The starting design was an antibody Fv, a pair of heavy-chain (HC) and light-chain (LC) variable domains, seated against the strands and loops of a ricin B lectin domain-containing protein from Galerina marginata. All structures and outcomes described here were computed, not measured, so every statement about binding is a prediction.

Target sequence: MSLAPGIYLIRNRKTGFYIVPNNKTSSGDLVTTIKIGDQVPKEAKLTVSVDRTGVYTIESDSNLSVADSGKTDKNGKRYLEWQEGDYQWSIKAASTGLWNIKLVNDPKFAADNFTIGRNVILVENGDASETRWEFVSSG

Starting design: VH: DVQLQESGPSLVKPSQTLSLTCSVTGDSKKRISASWIRKFPGNRLEYMGYVNYLGNTFYNPSLKSRISITRDTSKNQYYLDLNSVTTEDTATYYCANGKLVYWGQGTLVTVSA VL: DIVLTQSPATLSVTPGNSVSLSCRASQSVGPMLHWYQQKSHESPRLLIKAATLLQSGIPSRFSGSGSGTDFTLSINSVETEDFGMYFCQQSYGESTTFGGGTKLEIK

Folding the sequences together gives this model.
Amino acid sequence: MSLAPGIYLIRNRKTGFYIVPNNKTSSGDLVTTIKIGDQVPKEAKLTVSVDRTGVYTIESDSNLSVADSGKTDKNGKRYLEWQEGDYQWSIKAASTGLWNIKLVNDPKFAADNFTIGRNVILVENGDASETRWEFVSSG
Amino acid sequence: DVQLQESGPSLVKPSQTLSLTCSVTGDSKKRISASWIRKFPGNRLEYMGYVNYLGNTFYNPSLKSRISITRDTSKNQYYLDLNSVTTEDTATYYCANGKLVYWGQGTLVTVSA
Amino acid sequence: DIVLTQSPATLSVTPGNSVSLSCRASQSVGPMLHWYQQKSHESPRLLIKAATLLQSGIPSRFSGSGSGTDFTLSINSVETEDFGMYFCQQSYGESTTFGGGTKLEIK
């Protein structure tokens, strides 16, 4: 089962929070998650694309890509940034209706960091519920 | 803040190889997939192919026997080679990123004896 | 490949009036249909991403609608700077394709 290209809300299994830039998000800003209430903000609608080789991009409505920052925070957690460009991911089914978002050439998985900063981080264990993401079709 | 610019010859003779360079500048330049697009006289656009930032390629089947798209990540440059050109290859050639958001200025290439 | 058919080929309009441009795909592309403007001597400029997502810096008189096979770009109260070529482009299939374009010109 592969994820079709489209417009999605991306919700974490563990936290129920969504990856959402805000209208002031710039290149270099942290990728974070937030709780969404009854009305879905426009910015929560992310464009998911895939190329012929099966690698994905995840983009905001302002064309910023979810990307590995290559940096660690003060707690030693490698984190994600919004960046200009075409940063590419491996998105694979983890279980029914749930997906891992993984570096293409490295066993590191995007996880909601529910402890400090609400930032999305990279972890090495893809089995944990915080590495499981639901892609809710929005368009 | 990502900028692309095409360079190369403006005139190429039939049967020769058309070679163009796309130079990428800006903060995210190393994470760009590069696409080549051309616009024929008469305003028709043709997608030619890409190389993604991981090095994998796709070529439009109509060009597959003649086209090569390569990159040099140390120079942040991407290259288009189109072999065995004819006058029908006369077009303005653009490079762009993989999502076609950032475009170069375009370069007109005329194929003429 | 997925063929995109744009109509009309040429659309003449008096500034101040509203217009709609059509793009039809030969098979469903979901929402993965994008609209570009290209003025003389310029590179294509992305107006609408994924059928409906107005891009930063694009005037609010531009809007997009549709999903699947039938898509519309609407310009409410056309201004003189809007004249030029408009292209649709799909990114759903393995190979990106463009429509043939609609020329928007002064009546």

Numbering runs sequentially along each chain and follows no antibody scheme. Binder residues carry the prefix HC or LC, and unprefixed residues belong to the target.

The heavy chain gathered around the target loop from E84 to Q88, with all three of its CDRs reaching D86. CDR-H2 also covered D51, R52 and T53. The light chain rested against P5, G6 and I7 and formed hydrogen bonds to the stretch from S60 to N63. This design was the first incumbent, the best so far, from which each variant was made and against which it was judged.

With HC S28A, in CDR-H1, the predicted affinity for the target stayed about where it was. The serine had hydrogen-bonded to the backbone of E84, whereas alanine, lacking the hydroxyl, simply lay against that residue. The bond therefore appeared to be worth little, as often happens when water can serve equally well as a partner. The incumbent was retained.

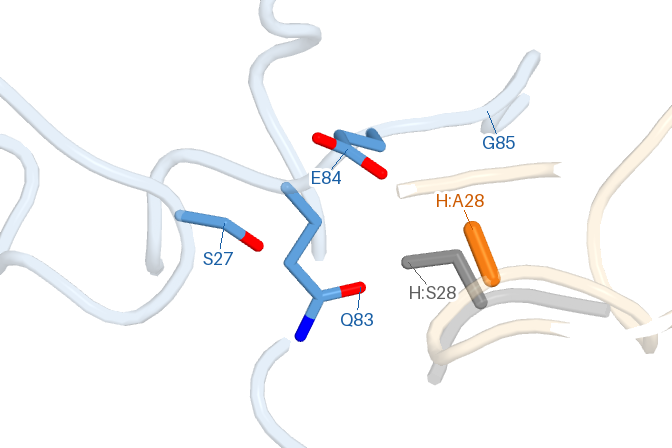
HC S28A is shown near target Q83, E84 and G85, with the old side chain in gray, the new one in orange and the target's residues in blue. Dashes in these pictures mark polar contacts in a single prediction; only those that persist from model to model count as bonds in the text.

The LC P31N variant, modelled in complex with the target, seemed a weaker binder and was set aside. This CDR-L1 proline had rested against G6 and I7, but asparagine kept only the contact with I7. A compact, nonpolar ring probably suited that surface better than an amide did, and proline may also have helped hold the loop in shape.

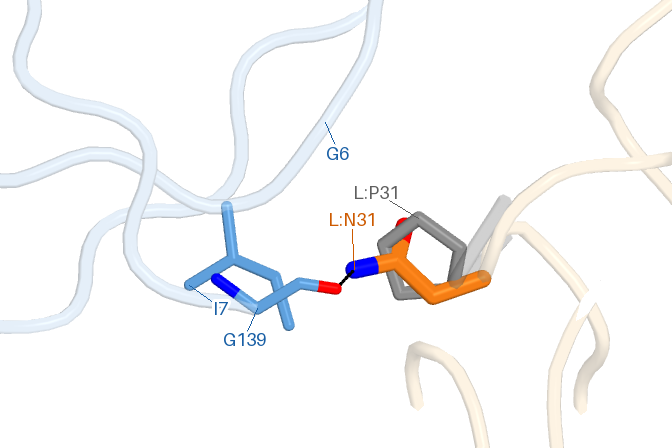
LC P31N is shown beside target G6, I7 and G139.

For LC L53F, in CDR-L2, the prediction was essentially no change in binding. Leucine had only grazed T47 and D61. The larger phenylalanine reached I7, K45 and D61, and nearby LC K49 came to rest on T47. Covering more of the target was evidently not enough here, and the edit was not kept.

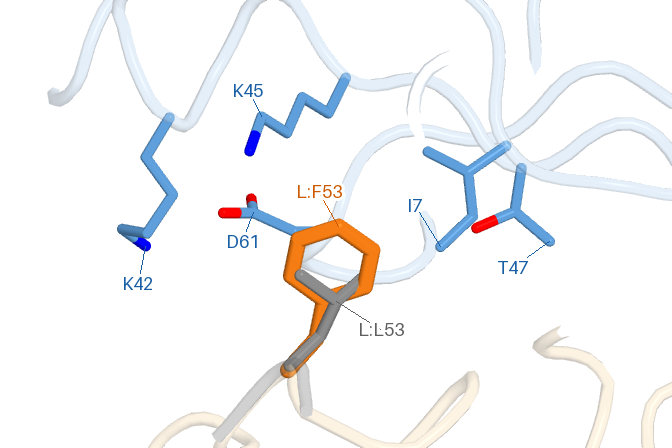
LC L53F is shown among target I7, K42, K45, T47 and D61.

The framework variant LC K49Q was expected to bind more weakly than the incumbent. Lysine had donated hydrogen bonds to N63 and the backbone of S60. Glutamine preserved the bond to N63 and touched T47 but lost S60, while elsewhere HC Y50 gained a hydrogen bond to D51. With the acidic E59 and D61 nearby, the missing positive charge may have mattered as well as the missing bond. Lysine stayed.

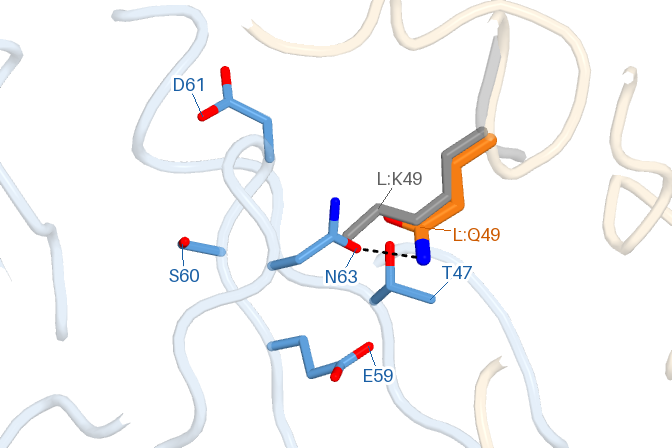
LC K49Q is shown with target T47, E59, S60, D61 and N63.

With HC Y53K and LC Y92G together, the predicted affinity fell steeply, and both were discarded. The CDR-H2 tyrosine had lain across D86, Y87 and Q88, and the CDR-L3 tyrosine against P5. The variant could not be placed reliably on the target, so its contacts were unknown. Removing aromatic surface from separate parts of the interface was a plausible cause, but this variant could not divide the blame between the edits.

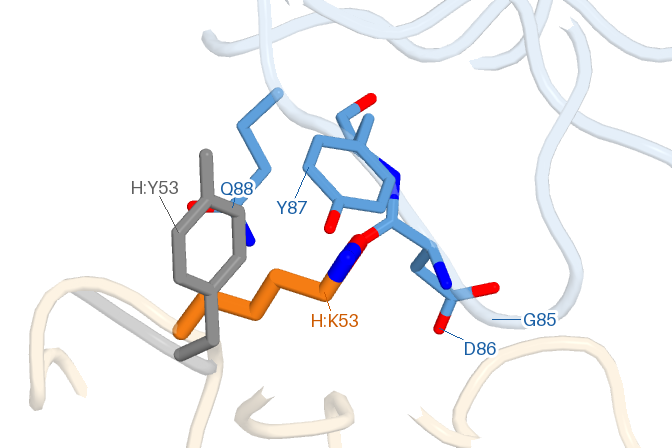
HC Y53K is shown near target G85, D86, Y87 and Q88.

Modelled on the target, the CDR-H1 variant HC S33G seemed no different as a binder. Glycine gave up the serine's packing against D86 but kept the hydrogen bond to it, which came from the binder's backbone and needed no side chain. New hydrogen bonds from HC Y50 to D51 and from HC N52 to Q88 may have offset any loss. The incumbent stood.

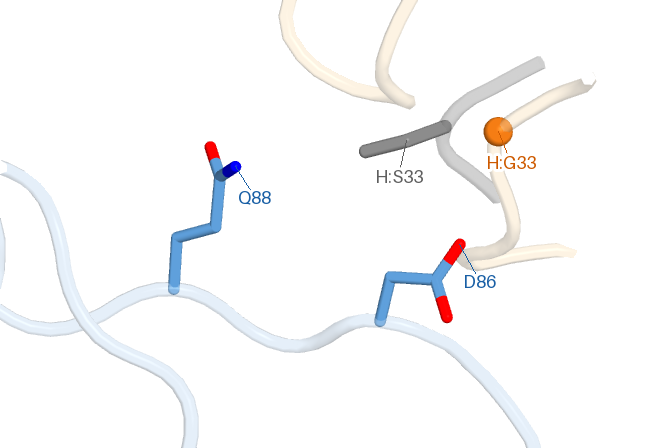
HC S33G is shown beside target D86 and Q88.

HC R31K, also in CDR-H1, was predicted to do little to binding and was not adopted. Lysine retained the packing on Y87 and the main-chain hydrogen bond with D86, but lost the arginine's bonds to Q83 and the backbone of D68. Those bonds, however specific they looked, apparently contributed little.

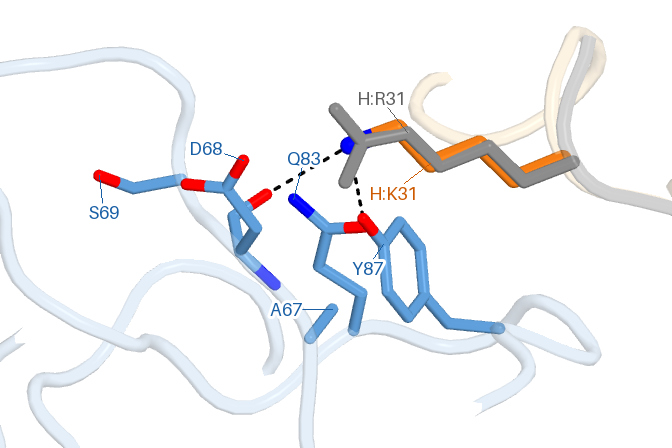
HC R31K is shown with target D68, Q83 and Y87.

The variant combining HC I32L in CDR-H1 with HC G98A in CDR-H3 was expected to bind about as tightly as the incumbent. HC residue 32 only brushed the target as either isomer. The glycine had hydrogen-bonded to D86 through its backbone, whereas alanine made only glancing contact. The contacts did not explain why losing this bond had no net cost, and neither edit was kept.

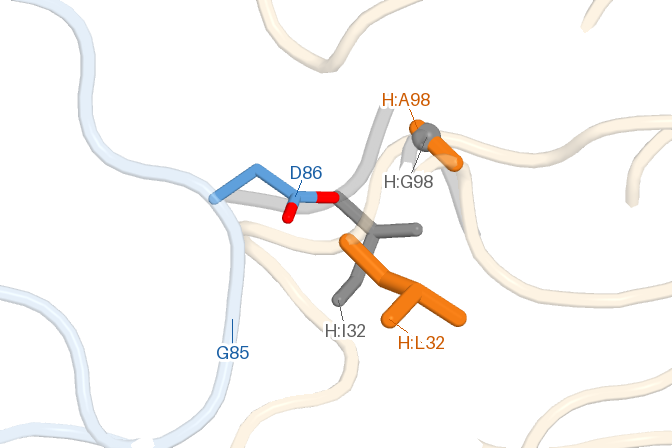
HC I32L and HC G98A are shown near target G85 and D86.

With HC Y53K alone, the predicted affinity fell. Lysine still lay against D86 and Q88 and added a hydrogen bond to the D86 backbone, but it no longer touched Y87. The effect spread to CDR-H1, where HC R31 lost its packing on Y87 and HC S33 its backbone bond to D86. The broad ring seemed to seat this region in a way that a flexible cation could not, even beside an aspartate, and tyrosine was retained. The fall was smaller than for the earlier pair, suggesting that LC Y92G had added to the damage there.

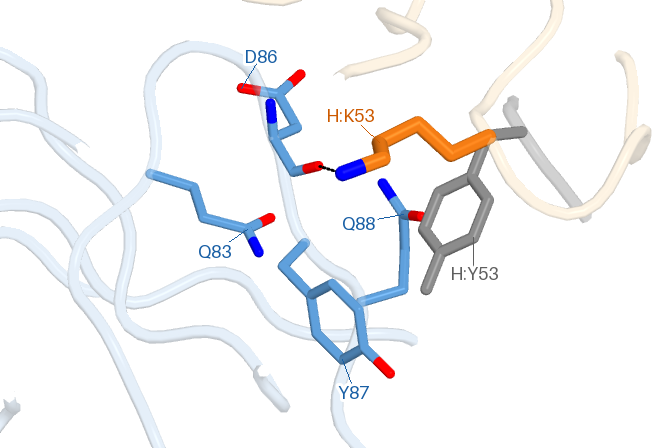
HC Y53K is shown with target Q83, D86, Y87 and Q88.

The LC P31A variant seemed a weaker binder in the modelled complex. Alanine only skimmed I7 and G139, where proline had sat against G6 and I7, and a new hydrogen bond from HC N52 to Q88 did not compensate. Since a polar and a small nonpolar replacement had both fared worse, the shape or rigidity of proline itself probably mattered, and it stayed.

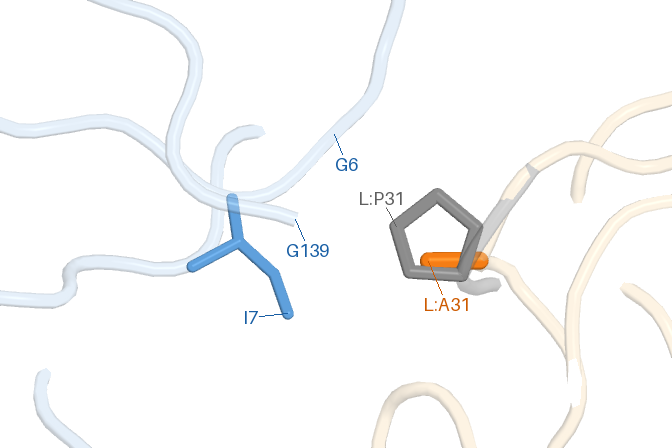
LC P31A is shown beside target G6, I7 and G139.

For HC S28D combined with HC Y50E, the prediction was a large reduction in binding. The aspartate lost the serine's bond to the E84 backbone and found no lasting partner. In CDR-H2, tyrosine had rested on D51 and hydrogen-bonded to the backbone of R52, whereas glutamate placed a negative charge close to D51. Repulsion from an acidic surface was a likely explanation, although neither edit was tried alone. Both were rejected.

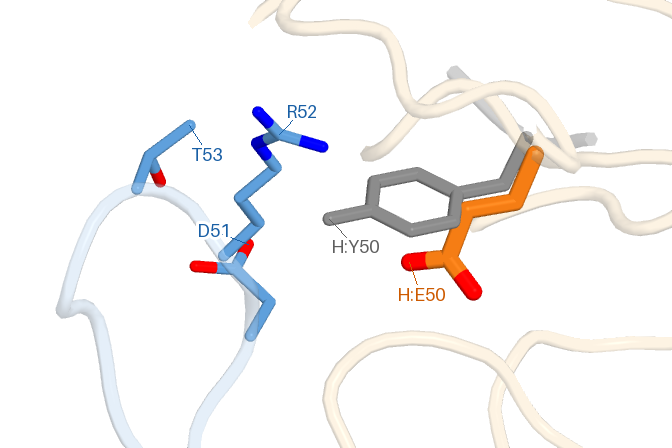
HC Y50E is shown near target D51, R52 and T53.

The HC Y50R variant was expected to bind about as tightly as the incumbent. Arginine made no persistent contact with the target, but HC T57 gained a backbone hydrogen bond to R52 and HC K29 came against Q83. The tyrosine's contacts thus seemed replaceable, which suggested that the preceding pair had suffered more from added negative charge than from loss of the ring. The incumbent remained.

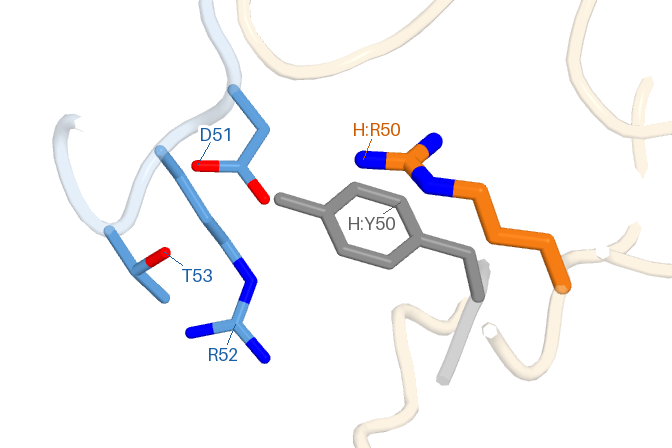
HC Y50R is shown near target D51, R52 and T53.

With HC V101L, in CDR-H3, the predicted affinity rose, and the variant became the incumbent. Both side chains packed against N63, but leucine reaches farther and may have fitted it more closely. HC Y50 also gained a hydrogen bond to D51. That bond had appeared with LC K49Q and HC S33G without any overall benefit, so it was unlikely to be the whole explanation.

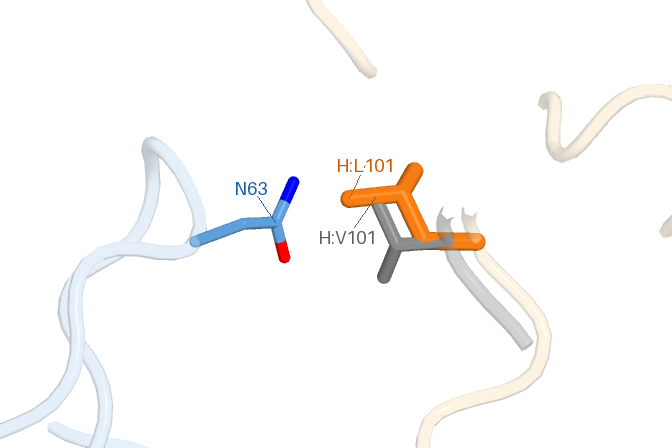
HC V101L is shown beside target N63.

The HC R31T variant, modelled with the target, seemed to bind no differently from the new incumbent. Arginine had engaged Q83, D86 and Y87, while threonine held no stable contact. Other contacts shifted too: HC S33 lost its backbone bond to D86, HC Y50 its bond to R52 and HC N56 its packing on T53. In exchange, HC K29 formed a main-chain bond with G85 and HC K30 settled against E84, although HC D27 also approached that like charge. CDR-H1 appeared able to meet the target in more than one way. The edit was not carried forward.

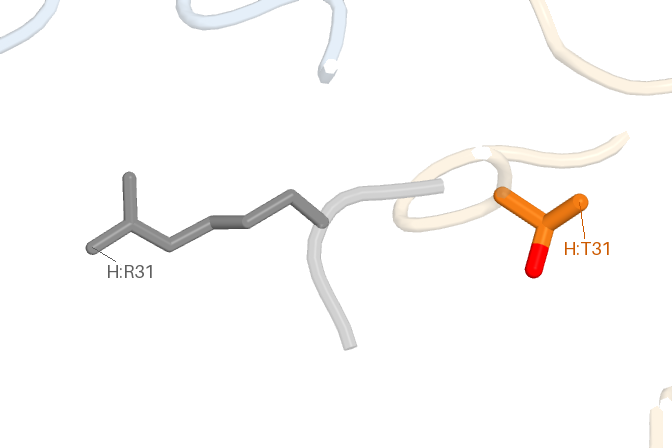
HC R31T is shown with the old binder laid onto the new pose and no target residue close enough to be drawn.

HC N56G, in CDR-H2, was predicted to enhance binding, and it joined HC V101L in the incumbent. Asparagine had leaned on T53, which glycine hardly reached. However, HC N52 now hydrogen-bonded to T53, and HC N97 packed against D86. Removing the side chain may have given the loop room or backbone freedom to settle, so that the benefit came through other residues.

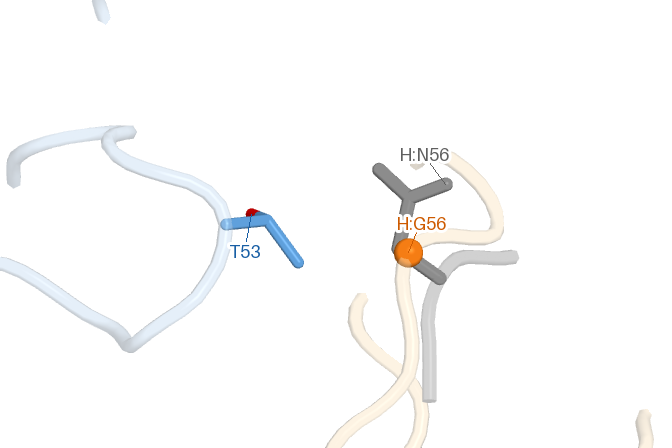
HC N56G is shown beside target T53.

The variant carrying LC K49L and LC Q55A was expected to bind far more weakly than the incumbent and was discarded. In the incumbent, the lysine formed a salt bridge with E59 and hydrogen bonds to N63 and the S60 backbone, and the CDR-L2 glutamine also bonded to N63. No dependable arrangement of the new complex emerged, but nonpolar side chains could supply none of those interactions. The result agreed with LC K49Q in pointing to a need for polar partners here, although the share due to LC Q55A was unknown.

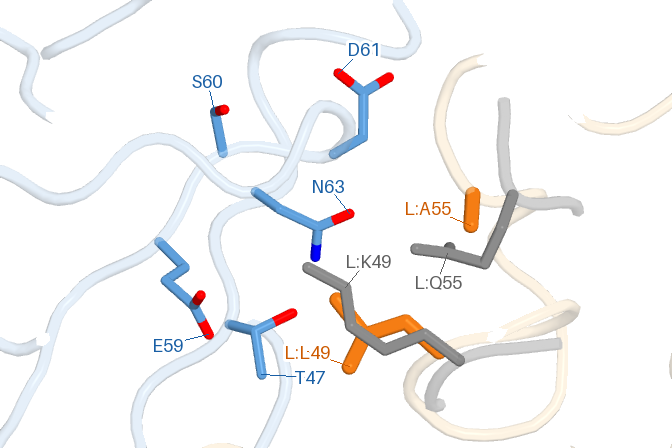
LC K49L and LC Q55A are shown with target T47, E59, S60, D61 and N63.

With HC K99R and LC L53I together, the predicted affinity rose, and both were kept. The CDR-H3 lysine had already formed a salt bridge with E59 and hydrogen bonds to S65 and the backbones of N63 and G85. Arginine gave up S65, but exchanged the lysine's packing and backbone bond with D86 for a salt bridge and also reached the backbone of E84, which HC S28 released. Its broad guanidinium group seemed well suited to spanning E59 and D86. Meanwhile, isoleucine rested against D61, which leucine had only grazed. Either edit, or both, could have produced the gain.

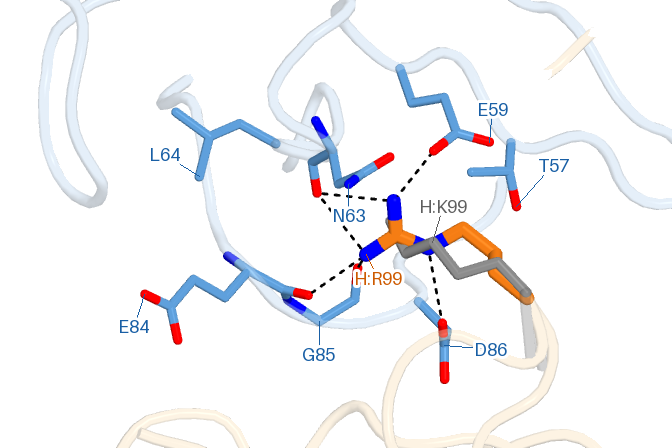
HC K99R is shown among target E59, N63, E84, G85 and D86.

This last variant was the best overall. It carried HC N56G, HC K99R, HC V101L and LC L53I, had a confidently modelled interface, and was predicted to bind far better than the starting design.

Final design: VH: DVQLQESGPSLVKPSQTLSLTCSVTGDSKKRISASWIRKFPGNRLEYMGYVNYLGGTFYNPSLKSRISITRDTSKNQYYLDLNSVTTEDTATYYCANGRLLYWGQGTLVTVSA VL: DIVLTQSPATLSVTPGNSVSLSCRASQSVGPMLHWYQQKSHESPRLLIKAATILQSGIPSRFSGSGSGTDFTLSINSVETEDFGMYFCQQSYGESTTFGGGTKLEIK

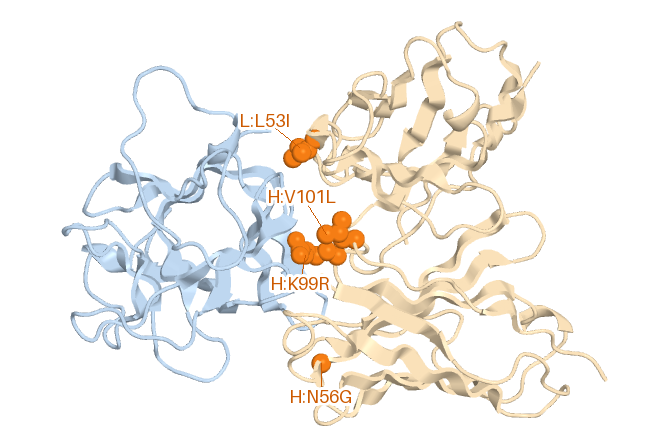
The whole final complex is shown with the target in pale blue, the binder in pale orange and the side chains that differ from the start as orange spheres.

Taken together, the predictions favored a binder that met this acidic surface with well-placed positive charge and hydrogen-bond donors. Lysine at LC 49 served E59, S60 and N63, while arginine at HC 99, favored in combination with isoleucine at LC 53, linked E59 to D86. They also favored particular shapes: tyrosine at HC 53 across D86 to Q88, proline at LC 31 against G6 and I7, leucine at HC 101 against N63, and glycine at HC 56 beside T53. LC Y92 and LC Q55 seemed worth preserving, though each was changed only as part of a pair. HC 28, 31, 33 and 50 each tolerated at least one replacement without gain.

The predictions argued against adding acidic residues near D51 and E84 together, stripping the polar side chains facing E59 to N63, or replacing the rings of HC Y53 and LC P31. Extra bulk or positive charge earned nothing by itself, and appeared to help only where the side chain fitted the surface in front of it.